Designing a Minibinder for a Streptococcus suis Regulatory Protein

How does a small protein grip a surface that mixes oily side chains with charged ones? This site on a Streptococcus suis regulatory protein offers exposed hydrocarbon, which favors burial, beside arginines, lysines and glutamates, which need water or polar partners.

The target sequence: MNHLIVREHNSLFKIMFQDIFYISTDQENPRILNIITSDHVYRKYGSLKDIEIEAFLTFTRCHRKFLVNLEKVLSIDKQNRKLIFKNKNIRSIECSRRNFKKVEQIWDSI

The starting binder, two helices joined by an acidic loop: QDFREEFLERLARRAREFMRRFYARMREAGGGEDDYDDYDYEGSDYDDYLLERYQRTLIRFRLAYLRVIRRAEAQ

Computed backbone of the complex, before any changes:
Amino acid sequence: MNHLIVREHNSLFKIMFQDIFYISTDQENPRILNIITSDHVYRKYGSLKDIEIEAFLTFTRCHRKFLVNLEKVLSIDKQNRKLIFKNKNIRSIECSRRNFKKVEQIWDSI
Amino acid sequence: QDFREEFLERLARRAREFMRRFYARMREAGGGEDDYDDYDYEGSDYDDYLLERYQRTLIRFRLAYLRVIRRAEAQ
């Protein structure tokens, strides 16, 4: 599997994993996921756990609220544990202390 | 190379099974709550030892996969 299907209004969108920077839980409804791409934020019902398992080779859990595509990460700020993306318009995200070693080791290797 | 692709498929399948078992264990320990991703749960007395072992194993799966892919690209 290499994509997500998202329904918005009357349209279905096929969103390729390679176009996704990160996936986050919604602040108001944790059963809703925000899927961040360079030109749009898609929303769908789901859980980070399910995507983490099915897309293990693409996304890495960096925080209880974030799954990140580490191939999109330009740099890692070790002091603040922030992941900075290759696209300047994409907000940096936090990596939790408990996930940081894993994230660094994978990012360094890809 | 049929063996390489078969190996990668088996590796991915084992990794997913391992992850499912970990999350099932976490759900049982948490009293059956299953709507949220809570292994990095704030305020939890969760055993950091178990989480670190889980993450170390995930890293092993991911790096093993990368090594096979890179050998194929180098040929």

Every structure and outcome here is a computer prediction, untested in the laboratory. Each candidate carries replacements in the binder and is compared with the incumbent, the best design so far.

Binder R16 and R62 hydrogen-bond to the target's backbone, Y39 touches target R61, and Q55 bonds to target R98 and N99. Can R16G/Y39S/Q55L/R62S out-bind the starting design? No, it is predicted to fall far short. No reliable bound arrangement emerges, perhaps because several anchors vanish together.

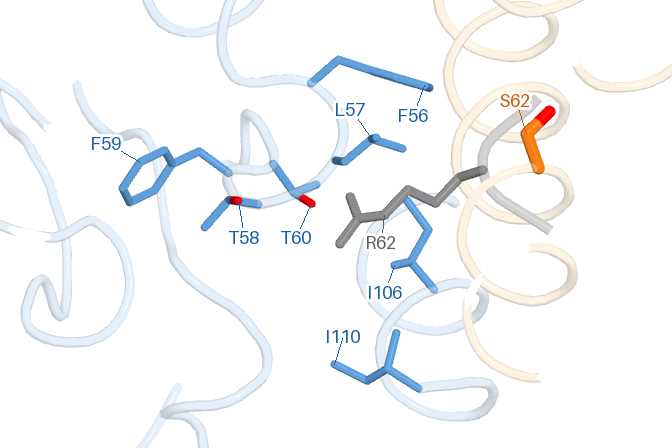
R62S overlaid on the earlier pose near target F56, L57 and T60, with the old side chain gray, the new orange and target residues blue. Dashes in these pictures mark polar contacts in a single prediction; some don't hold up in repeat predictions, and the text doesn't count them.

Binder R20 forms a salt bridge with target E54, while Y23 hydrogen-bonds to target E52 and R61. Is R20E/Y23F better, worse or equivalent? Worse, by prediction. Both still touch target I53, but those polar links disappear, and an acid may be unwelcome near E54.

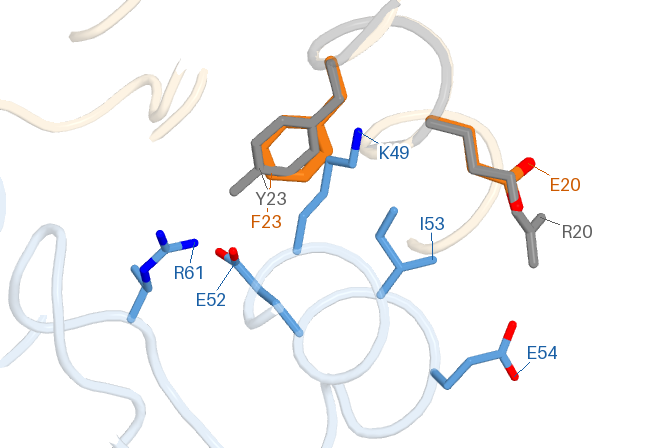
R20E and Y23F with target K49, E52, I53, E54 and R61.

Binder D40 and E42 contribute little contact, Q55 bonds to target R98 and N99, and R70 to target S109's backbone. Is it true that D40E/E42R/Q55M/R70F weakens predicted binding? True, and greatly. M55 only grazes the target and the others make no lasting contact, so lost hydrogen bonds may contribute.

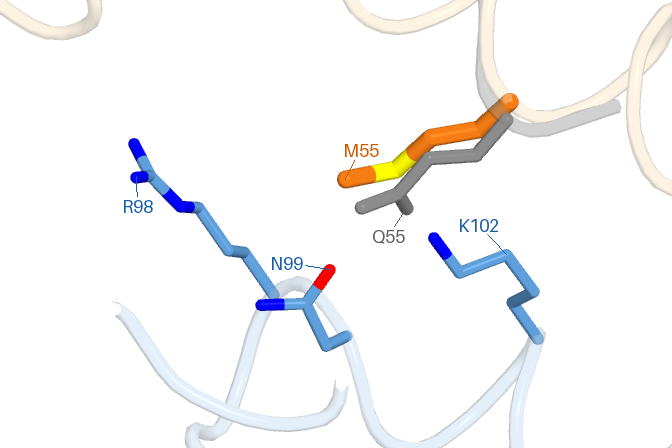
Q55M with target R98, N99 and K102.

Binder A12 has no lasting contact, and I59 rests against target K102 and Q105. Can A12I/I59V out-bind the incumbent? Yes, it is predicted to, and becomes the incumbent. I12 reaches target F56 and L57, while V59 adds target I106. Extra hydrophobic packing probably helps, though neither replacement is isolated.

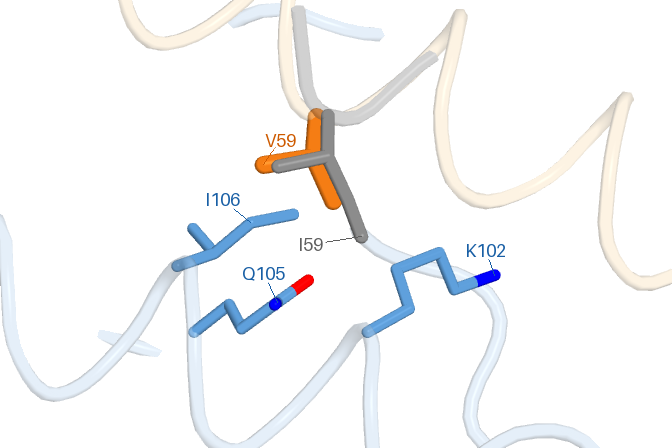
I59V with target K102, Q105 and I106.

Binder R16 bonds to the backbone of target I53 and E54, and Q55 to target R98 and N99. Is R16K/Q55F better, worse or equivalent? Equivalent, as modelled. K16 keeps a salt bridge to target E54, and F55 lies against target R98, N99 and K102, perhaps offsetting the lost hydrogen bonds.

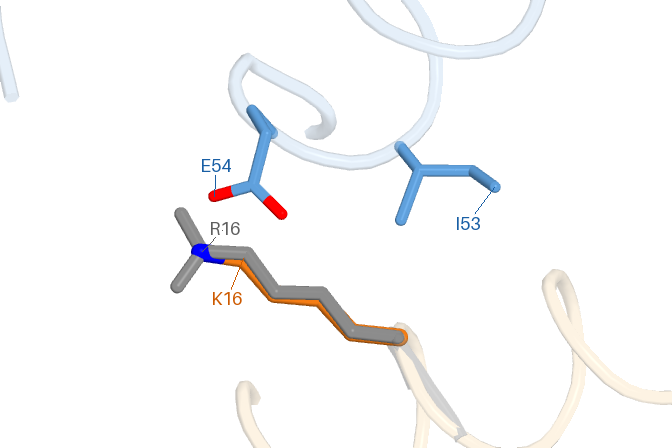
R16K with target I53 and E54.

Binder E42 only brushes target R98. Is it true that E42Y lowers predicted affinity? False; it stays about level. Tyrosine also just brushes R98, suggesting a peripheral position.

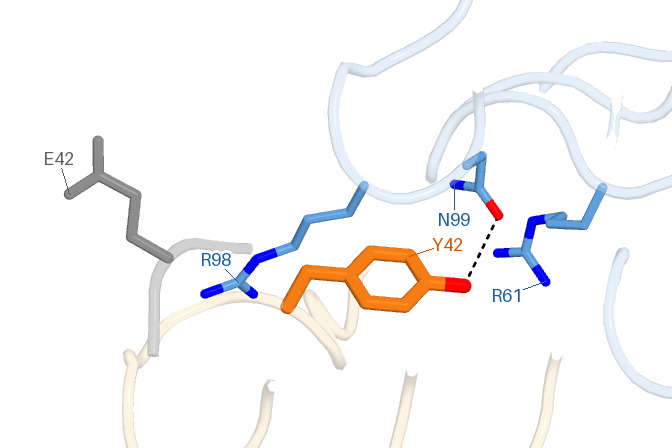
E42Y near target R61, R98 and N99, with the old binder overlaid on the new pose.

Binder Y23 bonds to target E52 and R61, and Y39 leans on that same arginine. Can Y23F/Y39D out-bind the incumbent? No, the prediction is a tie. F23 retains its packing, while D39 bonds through its backbone to target R97 but approaches the like-charged target E94. Y23's hydroxyl seems dispensable here, casting suspicion on R20E earlier.

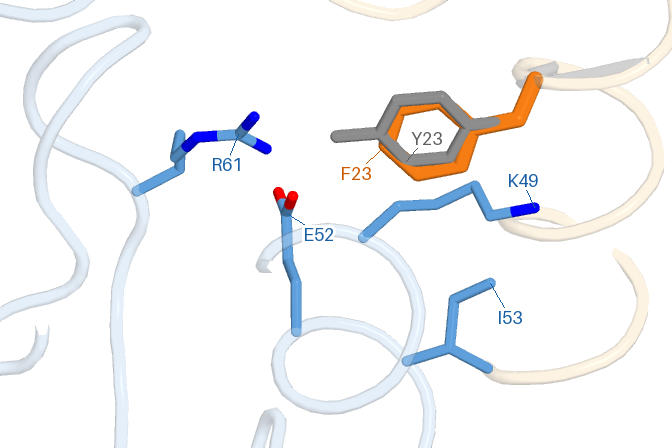
Y23F with target K49, E52, I53 and R61.

Is Y39D alone, replacing the ring beside target R61, better, worse or equivalent? Equivalent in computed binding. D39 hardly reaches target R97, but binder E33 and D34 gain salt bridges to target K49 and R61, possibly compensating.

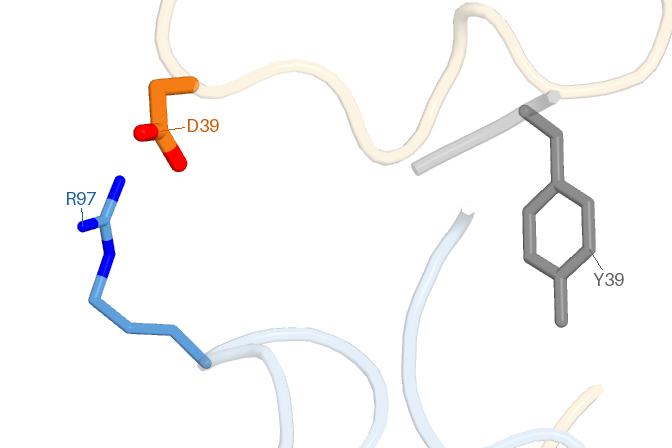
Y39D near target R97, with the old binder overlaid on the new pose.

Binder D37 has no persistent contact in the incumbent. Is it true that D37A weakens predicted binding? False; it holds about even. Alanine makes no lasting contact either, so little seems at stake in this loop arrangement.

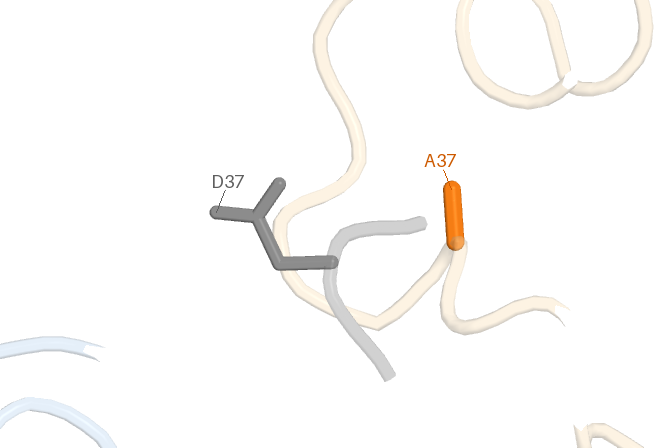
D37A, with the old binder overlaid on the new pose and no target residue close enough to draw.

Binder R16 and R62 bond to the target's backbone, R27 sits near the like-charged target K49, and D38 grazes target R64. Can R16I/R27Y/D38E/R62Q out-bind the incumbent? No, it is expected to fall short. Y27 loses touch and E38's backbone bonds to target R98. I16 and Q62 merely pack against target I53 and I106, respectively, so losing the arginines' polar links is a plausible cause.

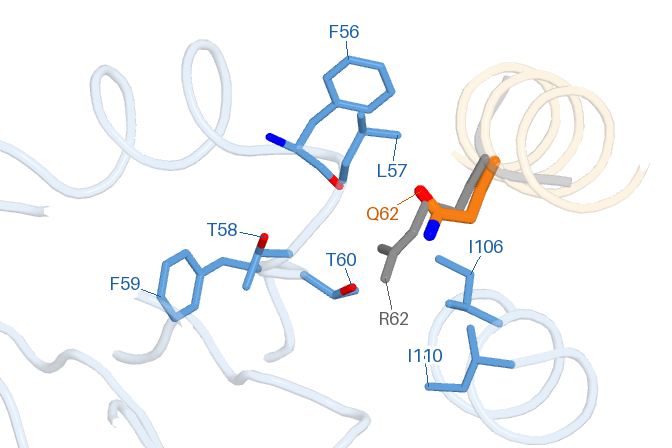
R62Q with target F56, L57, T60 and I106.

Binder E42 skims target R98, and L51 packs against it. Is E42K/L51M better, worse or equivalent? Predicted to be equivalent. K42 has no stable contact, while methionine apparently covers the arginine much as leucine does.

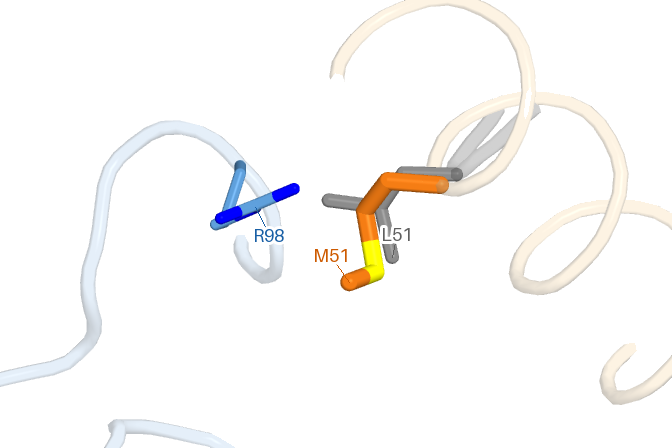
L51M with target R98.

Binder Y39 touches target R61, G43 grazes target R98, L51 packs against R98, and Y65 meets target L57. Is it true that Y39D/G43V/L51I/Y65H weakens predicted binding? False; it improves, and this candidate becomes the incumbent. D39 forms a salt bridge with target R97, binder E33 and D34 pair with target K49 and R61, and the other three replacements keep their partners. Charge matching may help, but Y39D alone tied, so credit belongs to the combination.

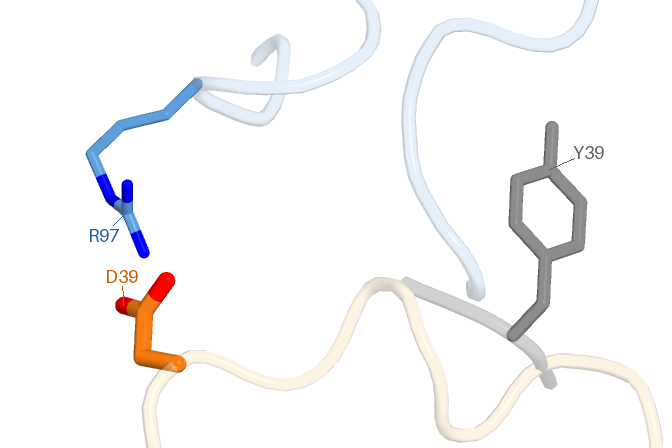
Y39D near target R97, with the old binder overlaid on the new pose.

Binder I12 covers target F56 and L57, Y23 bonds to target E52 and R61, Y36's backbone bonds to target R98, and L58 touches target K102. Can I12Y/Y23E/Y36W/L58Y out-bind the incumbent? No, it is predicted to bind far less well. Y12, W36 and Y58 add contacts, but E23 retains only target K49, and binder R16 loses its bonds to the target's backbone. The larger rings may disturb the fit.

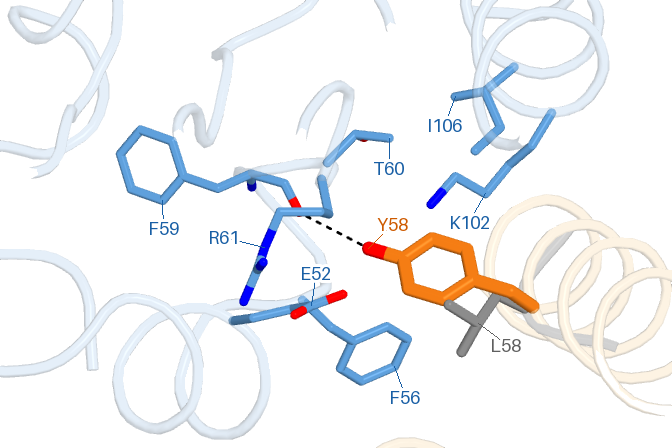
L58Y with target F56, F59, K102 and I106.

Binder I12 and A15 cover target F56, D38 pairs with target R64, and V59 meets target K102 and Q105. Is I12V/A15G/D38S/V59K better, worse or equivalent? Much worse, as computed. V12 keeps its partners and K59 bonds to target Q105, but G15 scarcely reaches F56 and the loop loses three salt bridges to R64. Glycine may also loosen the helix, and lysine may repel K102.

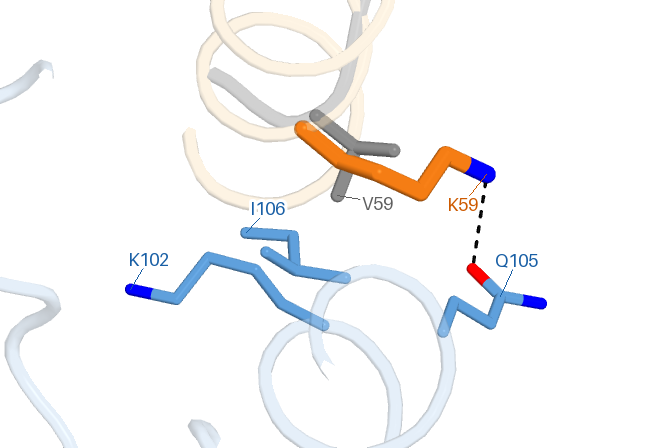
V59K with target K102, Q105 and I106.

Binder H65 lies against target L57. Is it true that H65I lowers predicted affinity? False; it is roughly unchanged. Isoleucine adds target F56, but two loop salt bridges to target R64 disappear, perhaps cancelling the gain.

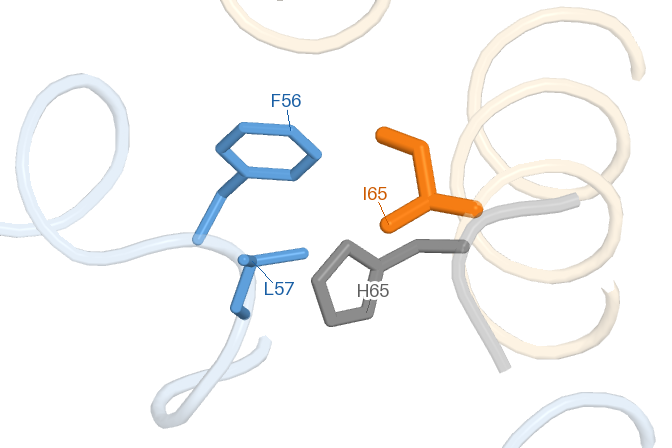
H65I with target F56 and L57.

Binder I12 contacts target F56 and L57, V43 brushes target R98, V59 touches target K102 and Q105, and R70 bonds to target S109's backbone. Can I12L/V43E/V59I/R70L out-bind the incumbent? No, predicted binding declines. L12 and I59 keep their partners, while E43 and L70 lose contact. The missing S109 bond and lost loop bridges to target R64 could both matter.

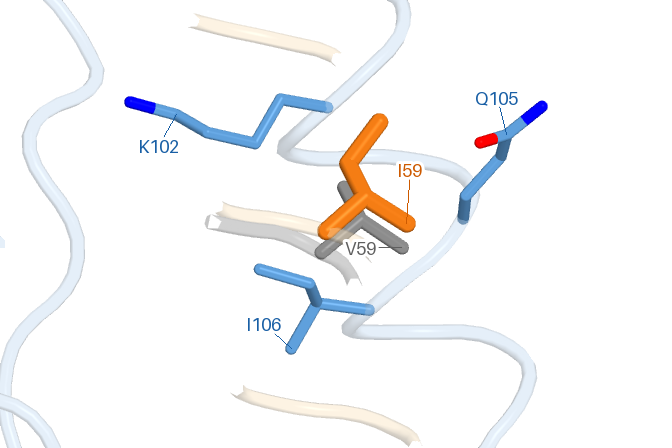
V59I with target K102, Q105 and I106.

Binder R20 touches target I53, R27 neighbors target K49, L58 meets target K102, and L66 covers target S109 and I110. Is R20Y/R27Y/L58K/L66R better, worse or equivalent? Far worse, by prediction. With no dependable bound structure, the cause is unclear, though putting charges at two leucine packing sites is suspect.

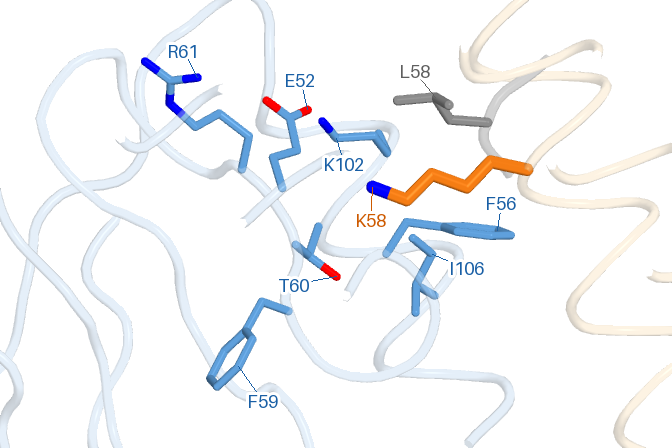
L58K overlaid on the earlier pose near target F56, R61, K102 and I106.

Binder D37 now hydrogen-bonds to target S96, N99 and the backbone of R64. Is it true that D37A weakens this incumbent's predicted binding? False; it strengthens it, and the replacement is kept. A37 nestles against target R61, H63 and R64, its backbone bonding to R64 and S96. The same replacement tied when this position made no lasting contact, so a small side chain probably helps only once the loop lies against the target.

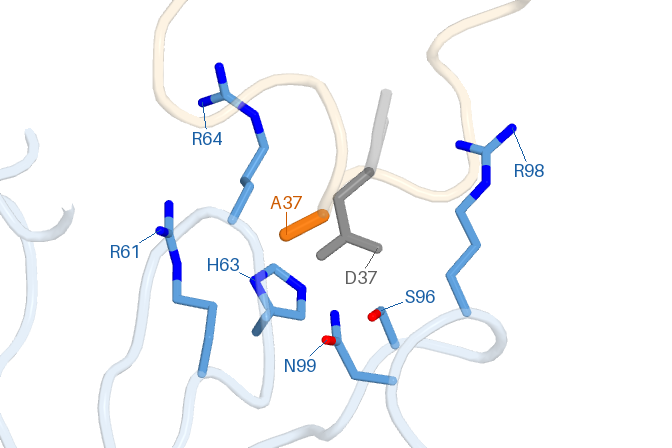
D37A with target R61, H63, R64 and S96.

The best design overall carries A12I/D37A/Y39D/G43V/L51I/I59V/Y65H and is predicted to bind far better than the start, with a confidently modelled interface.

Its sequence: QDFREEFLERLIRRAREFMRRFYARMREAGGGEDDYADDDYEVSDYDDYLIERYQRTLVRFRLAHLRVIRRAEAQ

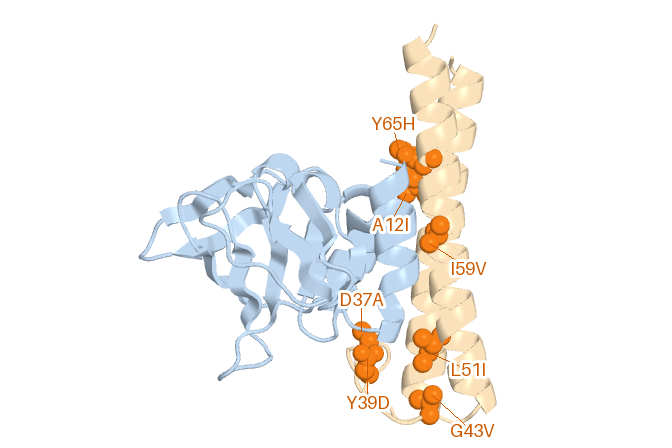
The final complex, with the target pale blue, the binder pale orange and side chains that differ from the start as orange spheres.

What does this target want? The predictions favor hydrophobic cover for target I53, F56, L57, I106 and I110, supplied by binder I12, A15, M19, V59 and L66. They favor an aromatic ring at binder position 23 and nonpolar side chains at 51 and 58, against target R98 and K102. Binder R16, R62 and R70 bond to exposed target backbone, although lysine at 16 is tolerated alongside Q55F. The favored loop is acidic, facing target K49, R61, R64, R81 and R97, with a small alanine at binder position 37. Binder positions 42 and 65 appear permissive.

The predictions argue against stripping several arginine anchors, placing charges at binder positions 23, 58, 59 or 66, putting glycine at 15, or adding several bulky rings together. These warnings come from combined replacements, so each individual cause remains an inference.